# Design review: a minibinder against a Rhizobiaceae GNAT-family acetyltransferase

The starting design is a 75-residue minibinder that meets its target, an acetyltransferase (GNAT) family protein from Rhizobiaceae, with three strands and a helix.

Target sequence: MPVRIVAGQDVAIAGWAGEQLGVQFQEPYTAFGFVDASGSLCGACVLNDYYPGGNVEITYVGPQSITRRIASFMARFCFEELQATRVTAKTKRSNVTVRRLLPKGGFAFEYTQKRYFGPRSGDDALVFVLFRENAGKWLRRPSN

Starting design: HVPIQIVEVPDEDGEPRPVILAFLPDGRLFFVADRAQYEYLLREMRREVAEGKHVAELLRMIRDLKAAMAELERR

Predicted starting complex, target first:
Amino acid sequence: MPVRIVAGQDVAIAGWAGEQLGVQFQEPYTAFGFVDASGSLCGACVLNDYYPGGNVEITYVGPQSITRRIASFMARFCFEELQATRVTAKTKRSNVTVRRLLPKGGFAFEYTQKRYFGPRSGDDALVFVLFRENAGKWLRRPSN
Amino acid sequence: HVPIQIVEVPDEDGEPRPVILAFLPDGRLFFVADRAQYEYLLREMRREVAEGKHVAELLRMIRDLKAAMAELERR
């Protein structure tokens, strides 16, 4: 069952995502919600740290298996609507699941921000990047 | 913020569409666009009341949800 993508309610969606993660997102940001068949918000993407023609940072909250439809939507928004050249994603060193998933999406490890999330090495932020030239599988239209 | 409110979100064509935005006391957030989703949310809130959770707030929200759904259906 495909989720419905909801836009236009940035504060509510980023507030919900922040509660899930224990953070508060600072403006400016844009947020998309993923709403299941019951009407429940079950996931979100928050986009911030945007530099026109350059970077945007993405934070995803939701099921571990992000769907191709959601991934393609976000890639088109970042690379086509926003004209970004790179998308940044950060995760804790201790978050083995996300560390394995990001490369499957075409993200490559870039560098470490030591102690970014807390006092232990498991709290280091591993910074991953998806460059526009490596996003092709998400931007390609399905065969007609 | 107001726990039950009607807000606009873009539809598939980018046109504003009214939906009910609900902030539940347990932190769940709902975007209710049709009667089936309304009935699901109403059932969830009633179950929590029966379990003794957030009873006073949820009873106020149930009243407000019914009013919001009636308004949504008039549009």

The binder's first strand runs beside target V6, A7 and Q9, with a hydrogen bond from the backbone of binder E8 to that glutamine. On the second strand, binder F23 rests against target A12. The third strand pairs backbone to backbone with a target loop, binder L29 with target L41 and binder F31 with target G39. From the first helix, binder Q37 and Y40 cover the same loop around target S38.

All structures and binding effects described here are model predictions, and none is an experimental finding.

## F23W

Per the model, binding after F23W stays about level with the starting design. Binder F23 touches only target A12, whereas the larger tryptophan reaches along the target helix to G15, W16 and E19. The wider contact brings no clear benefit, so the start remains the working design, the best so far and the base for the next round.

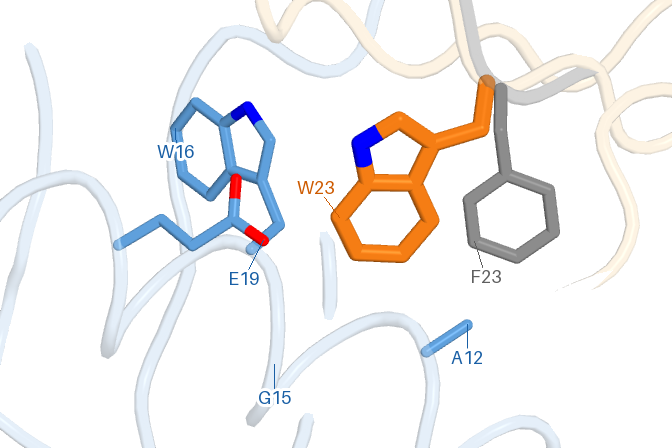
F23W beside target A12, G15, W16 and E19, with the old side chain gray, the new one orange and target residues blue. Each close-up shows one of several predicted models, with close polar atoms joined by dashes; some don't hold up in repeat predictions, and the text doesn't count them.

## F23L

F23L has lower predicted affinity than the working design and is dropped. Leucine is still hydrophobic, but it makes no lasting contact with target A12. The position may need the reach or flat shape of a ring.

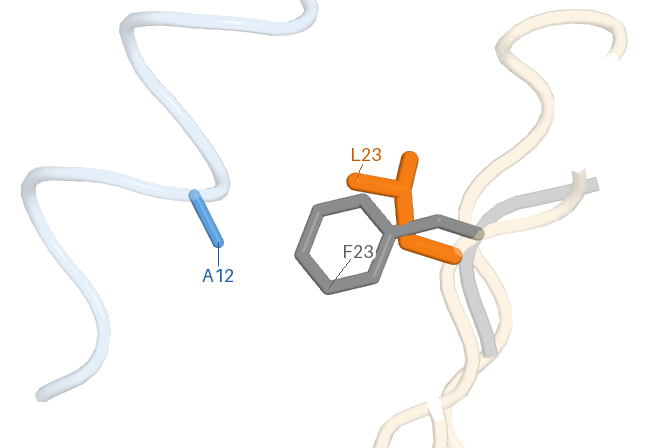
F23L with target A12.

## L21F

According to the structural model, L21F decreases binding, so leucine stays. Binder L21, on the second strand, only grazes target Q9 and A12. Phenylalanine settles against A12, but binder F23 loses that contact, and binder V7 and E8 lose their hold on target Q9.

New contacts from binder E12 to target I5 and from binder Q37 to target R4 do not compensate. The ring appears to gain its place at its neighbours' expense.

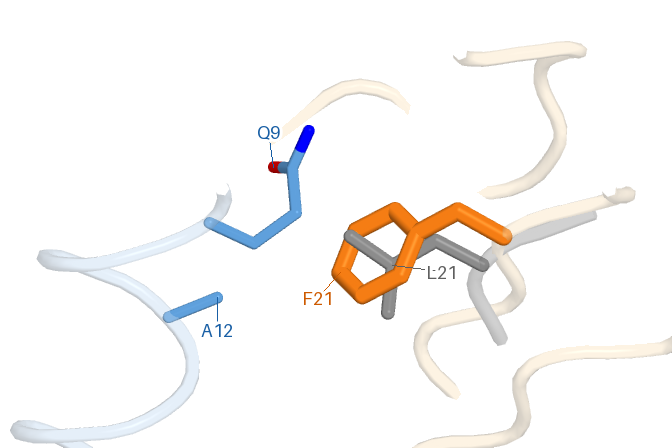
L21F with target Q9 and A12.

## F23Y

With F23Y, the complex is predicted to form about as readily, and the working design is unchanged. Tyrosine merely brushes target A12, yet it is tolerated where leucine is not. This suggests that an aromatic ring at binder position 23 matters more than close contact with the alanine.

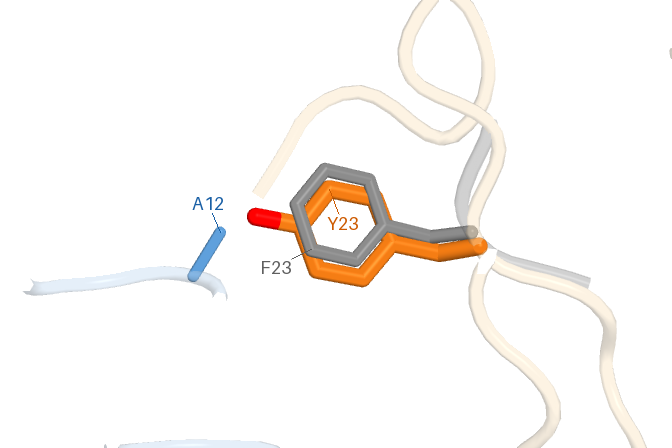
F23Y with target A12.

## E8D+L29F

Modelled binding moves downward after E8D+L29F, and neither mutation is kept. On the first strand, binder D8 lacks the backbone hydrogen bond that E8 makes to target Q9. On the third, binder F29 keeps the leucine's contacts with target A12, W16 and L41 and adds I13.

Binder V7 and F31 also part from target Q9, while binder P10 and E12 gain backbone bonds to target A7 and I5. The losses around Q9 may outweigh these gains, but the round cannot show which mutation is responsible.

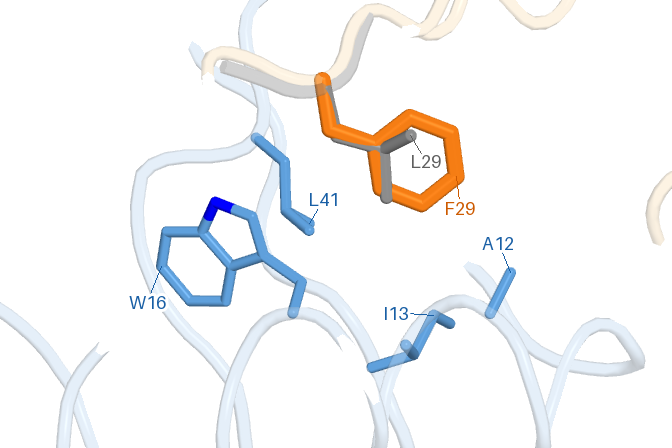
L29F with target A12, I13, W16 and L41.

## F31L

Predicted affinity is diminished for F31L, so phenylalanine stays. Binder F31 lies among target V6, Q9, I13 and V35, a largely hydrophobic patch well suited to a broad ring. Leucine preserves the backbone hydrogen bonds to target R4 and G39 but reaches only V35 within the patch. The penalty therefore probably comes from lost side-chain packing.

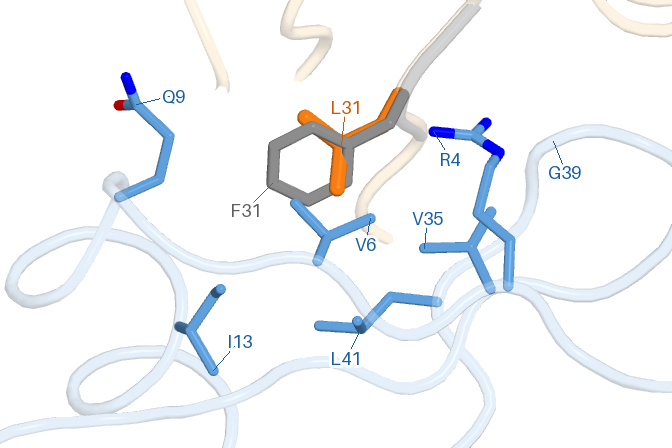
F31L with target R4, V6, Q9, I13, V35, G39 and L41.

## L21M+Q37N

According to the model, L21M+Q37N leaves binding essentially unaffected. The flexible methionine at binder position 21 lies against target Q9 and A12 without costing its neighbours their contacts. In the first helix, binder N37 keeps the glutamine's contacts and adds hydrogen bonds to target R4 and the backbone of S38.

The added contacts yield no net gain, perhaps because exposed hydrogen bonds largely replace bonds to water, or because the mutations offset each other. Neither is carried forward.

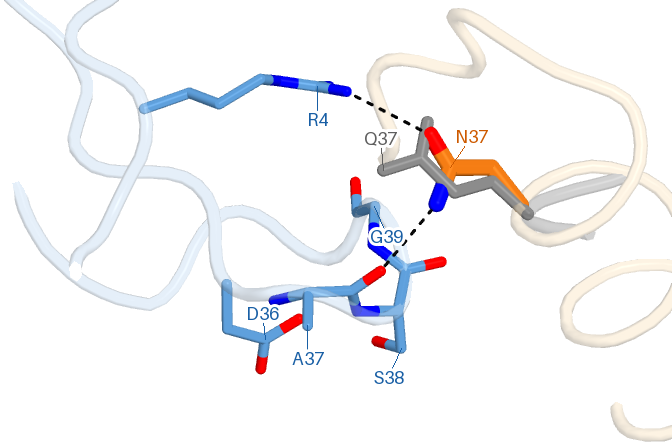
Q37N with target R4, D36, A37, S38 and G39.

## F30K

With F30K, the complex is expected to form less readily, and the mutation is set aside. Binder F30, on the third strand, covers target G39 and S40. Lysine still touches S40 and adds a hydrogen bond to it, but leaves G39. Glycine exposes its backbone to close packing, and the new bond seemingly does not make up for losing that fit.

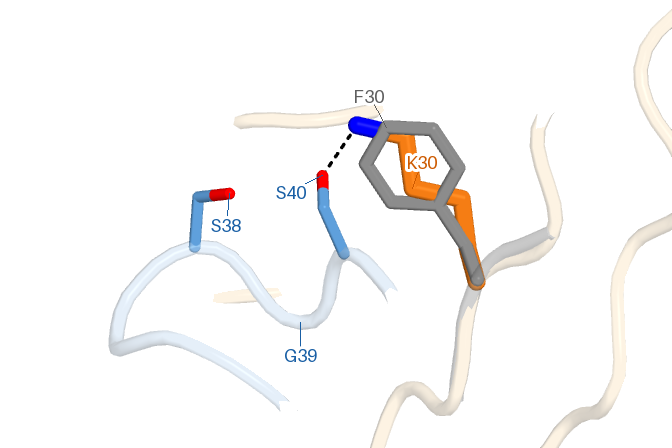
F30K with target S38, G39 and S40.

## V7S+F23A

Per the model, binding after V7S+F23A falls below that of the working design. Binder S7 trades the valine's packing against target Q9 for a hydrogen bond, and binder A23 makes no steady contact with the target. Binder E8 also loses its backbone bond to Q9.

Binder P10, E12 and F31 gain interactions with target A7, I5 and L41, respectively. The result fits a preference for a ring at binder position 23, although the serine could also be responsible. Both mutations are dropped.

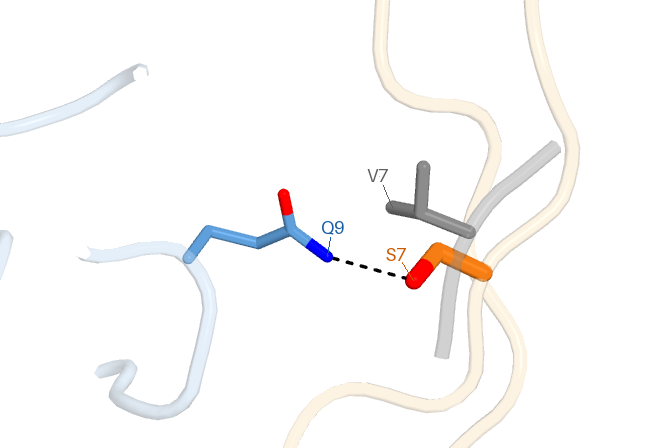
V7S with target Q9.

## L21Y

L21Y shows diminished computed affinity and is not kept. Like phenylalanine, tyrosine at binder position 21 leans on target A12 while binder F23 loses it. The backbone bond from binder E8 to target Q9 again disappears, and a new bond from binder Q37 to target R4 again fails to compensate. Both rings seem to crowd this part of the interface.

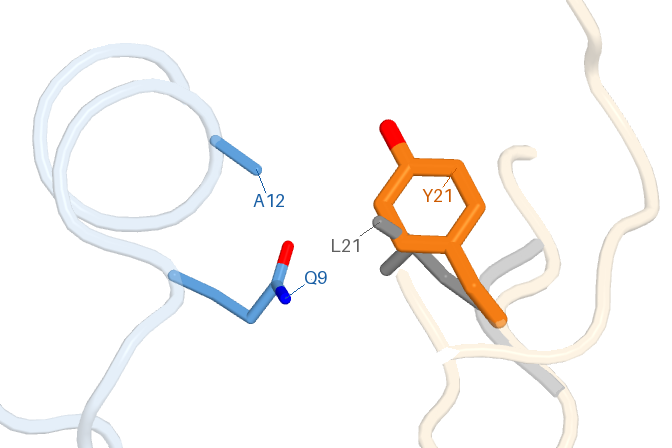
L21Y with target Q9 and A12.

## F30N

The structural model finds binding largely unaffected by F30N, and the working design keeps phenylalanine. Binder N30 hydrogen-bonds to target S40, as lysine does, but also stays against G39. Taken together, the variants suggest that this position needs to cover both target residues and can do so without being aromatic.

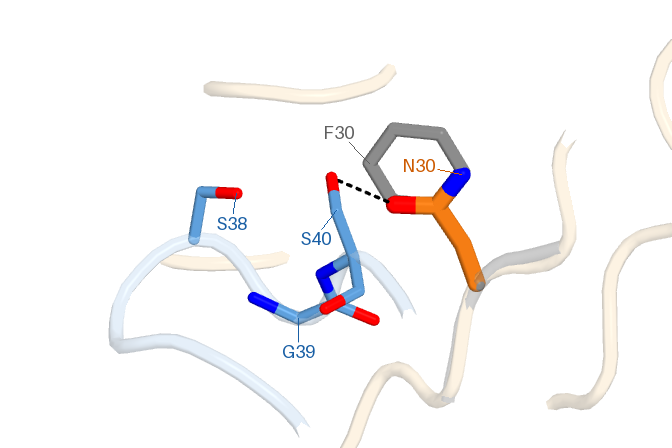
F30N with target S38, G39 and S40.

## V7N+V9W

With V7N+V9W, the complex is predicted to form far less readily, and the pair is discarded. In the working design, binder V7 and V9 touch target Q9 and V6, respectively. The model cannot place the mutant reliably, so there are no new contacts to interpret.

Valine favors strand structure, and replacing these two with a polar asparagine and a bulky tryptophan may disturb the first strand or its fit. The effect cannot be assigned to either alone.

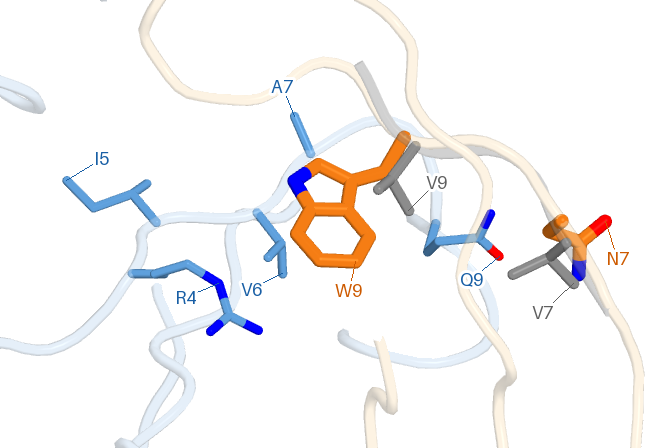
V7N+V9W with target R4, I5, V6, A7 and Q9.

## P10V

Modelled binding moves upward after P10V, which joins the working design. Binder P10, on the first strand, touches target A7, but proline has no backbone NH to donate. Valine keeps the contact and adds a backbone-to-backbone hydrogen bond with A7.

Further along, binder E12 now rests against target I5 and pairs with its backbone, and binder F31 reaches target L41. A likely explanation is that a strand-favoring residue lets the binder's edge line up better with the target strand.

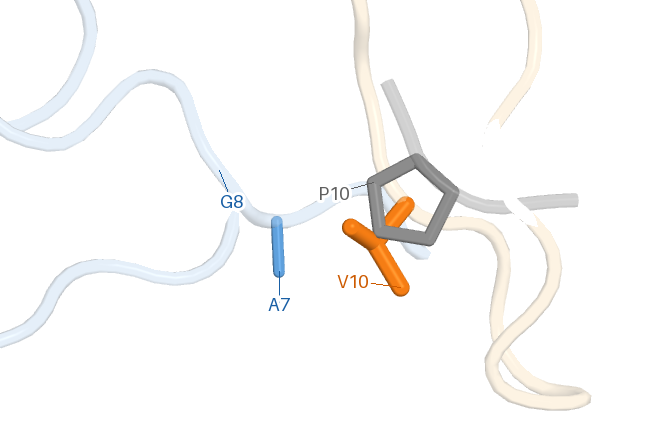
P10V with target A7 and G8.

## L21F on the P10V background

L21F lowers predicted affinity relative to the new working design and is again dropped. As before, binder F21 takes up contact with target A12 while binder F23 loses it. This time the backbone bonds from binder E12 to target I5 and from binder F31 to target R4 also go. The altered first strand apparently makes no more room for a ring here.

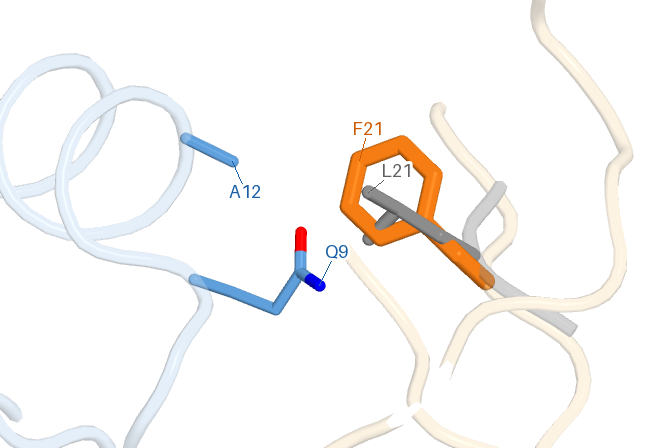
L21F with target Q9 and A12.

## V7M+Y40G

According to the model, V7M+Y40G decreases binding, and neither mutation is kept. Binder M7 touches target Q9 as valine does, while glycine at binder position 40 gives up the tyrosine's contact with target S38. Binder L21 gains contact with target Q9, but binder V9 leaves target V6, and binder E12 and F31 lose their backbone bonds to target I5 and R4.

Glycine may loosen the binder's helix as well as removing a contact, though its effect is not separated from the methionine's.

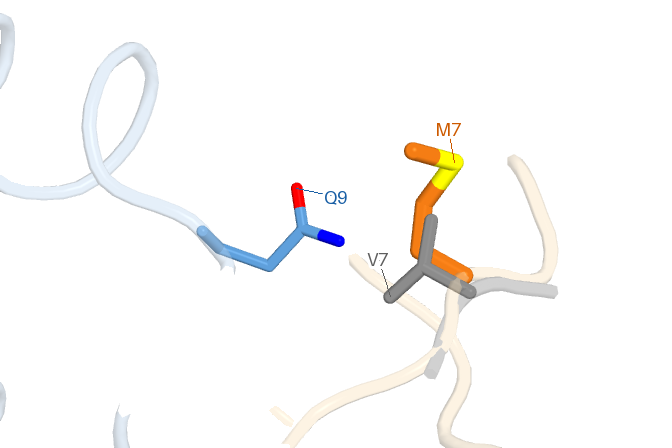
V7M with target Q9.

## F23H+L59E

With F23H+L59E, the complex is predicted to form more readily, and both mutations join P10V in the working design. Binder H23 only skims target A12, and binder position 59, in the second helix, has no lasting target contact as either leucine or glutamate. Binder V9 loses contact with target V6, and binder E12 loses its backbone bond to target I5.

The contacts do not explain the improvement. Histidine preserves an aromatic ring, and glutamate could affect the binder's charge or fold, but neither can be credited alone.

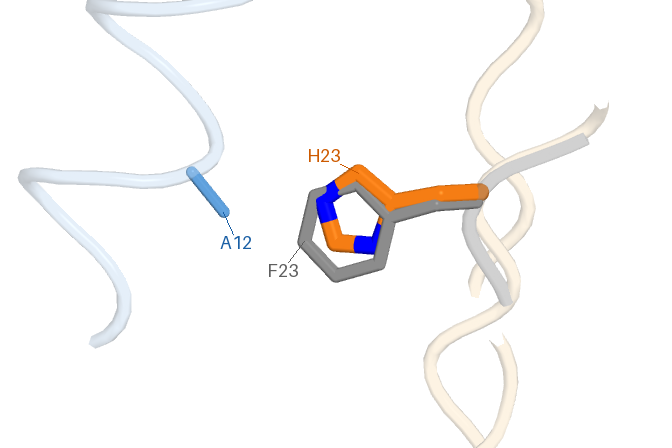
F23H with target A12.

## The resulting design: P10V+F23H+L59E

Best design overall: HVPIQIVEVVDEDGEPRPVILAHLPDGRLFFVADRAQYEYLLREMRREVAEGKHVAELERMIRDLKAAMAELERR

Its predicted binding is far better than that of the start, and the interface is modelled with confidence. The third strand and first helix still hold the target loop. Binder V10 pairs with target A7, while binder E12 touches target I5 and forms a salt bridge with target R69.

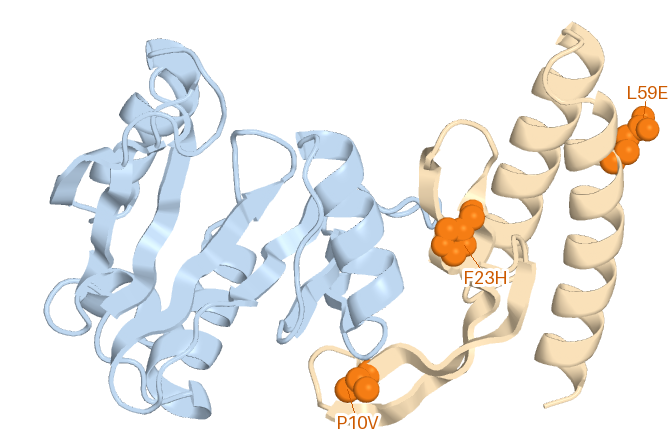
The final complex, with the target pale blue, the binder pale orange and the side chains changed by P10V+F23H+L59E as orange spheres.

## What this target wants from a binder

The predictions favor backbone pairing along two edges: binder L29 and F31 with target L41 and G39, and the binder's first strand with target A7. Valine in place of proline at binder position 10 is the only gain traced to a single mutation. The favored designs also keep binder V7 and E8 against target Q9, and binder Q37 and Y40 over the loop around target S38.

Among the binder's side chains, position 31 favors phenylalanine over leucine for the hydrophobic patch around target I13 and V35. Position 30 accepts phenylalanine or asparagine, both of which cover target G39 and S40. Position 23 favors an aromatic ring, with histidine tested only alongside L59E. Position 21 suits leucine, and methionine is tolerated alongside Q37N.

The predictions argue against phenylalanine or tyrosine at binder position 21, leucine at 23 or 31, lysine at 30 and, above all, V7N+V9W. They also disfavor E8D+L29F, V7S+F23A and V7M+Y40G as pairs. Extra contacts alone are a poor guide to predicted binding on this surface, especially when neighbouring residues lose theirs.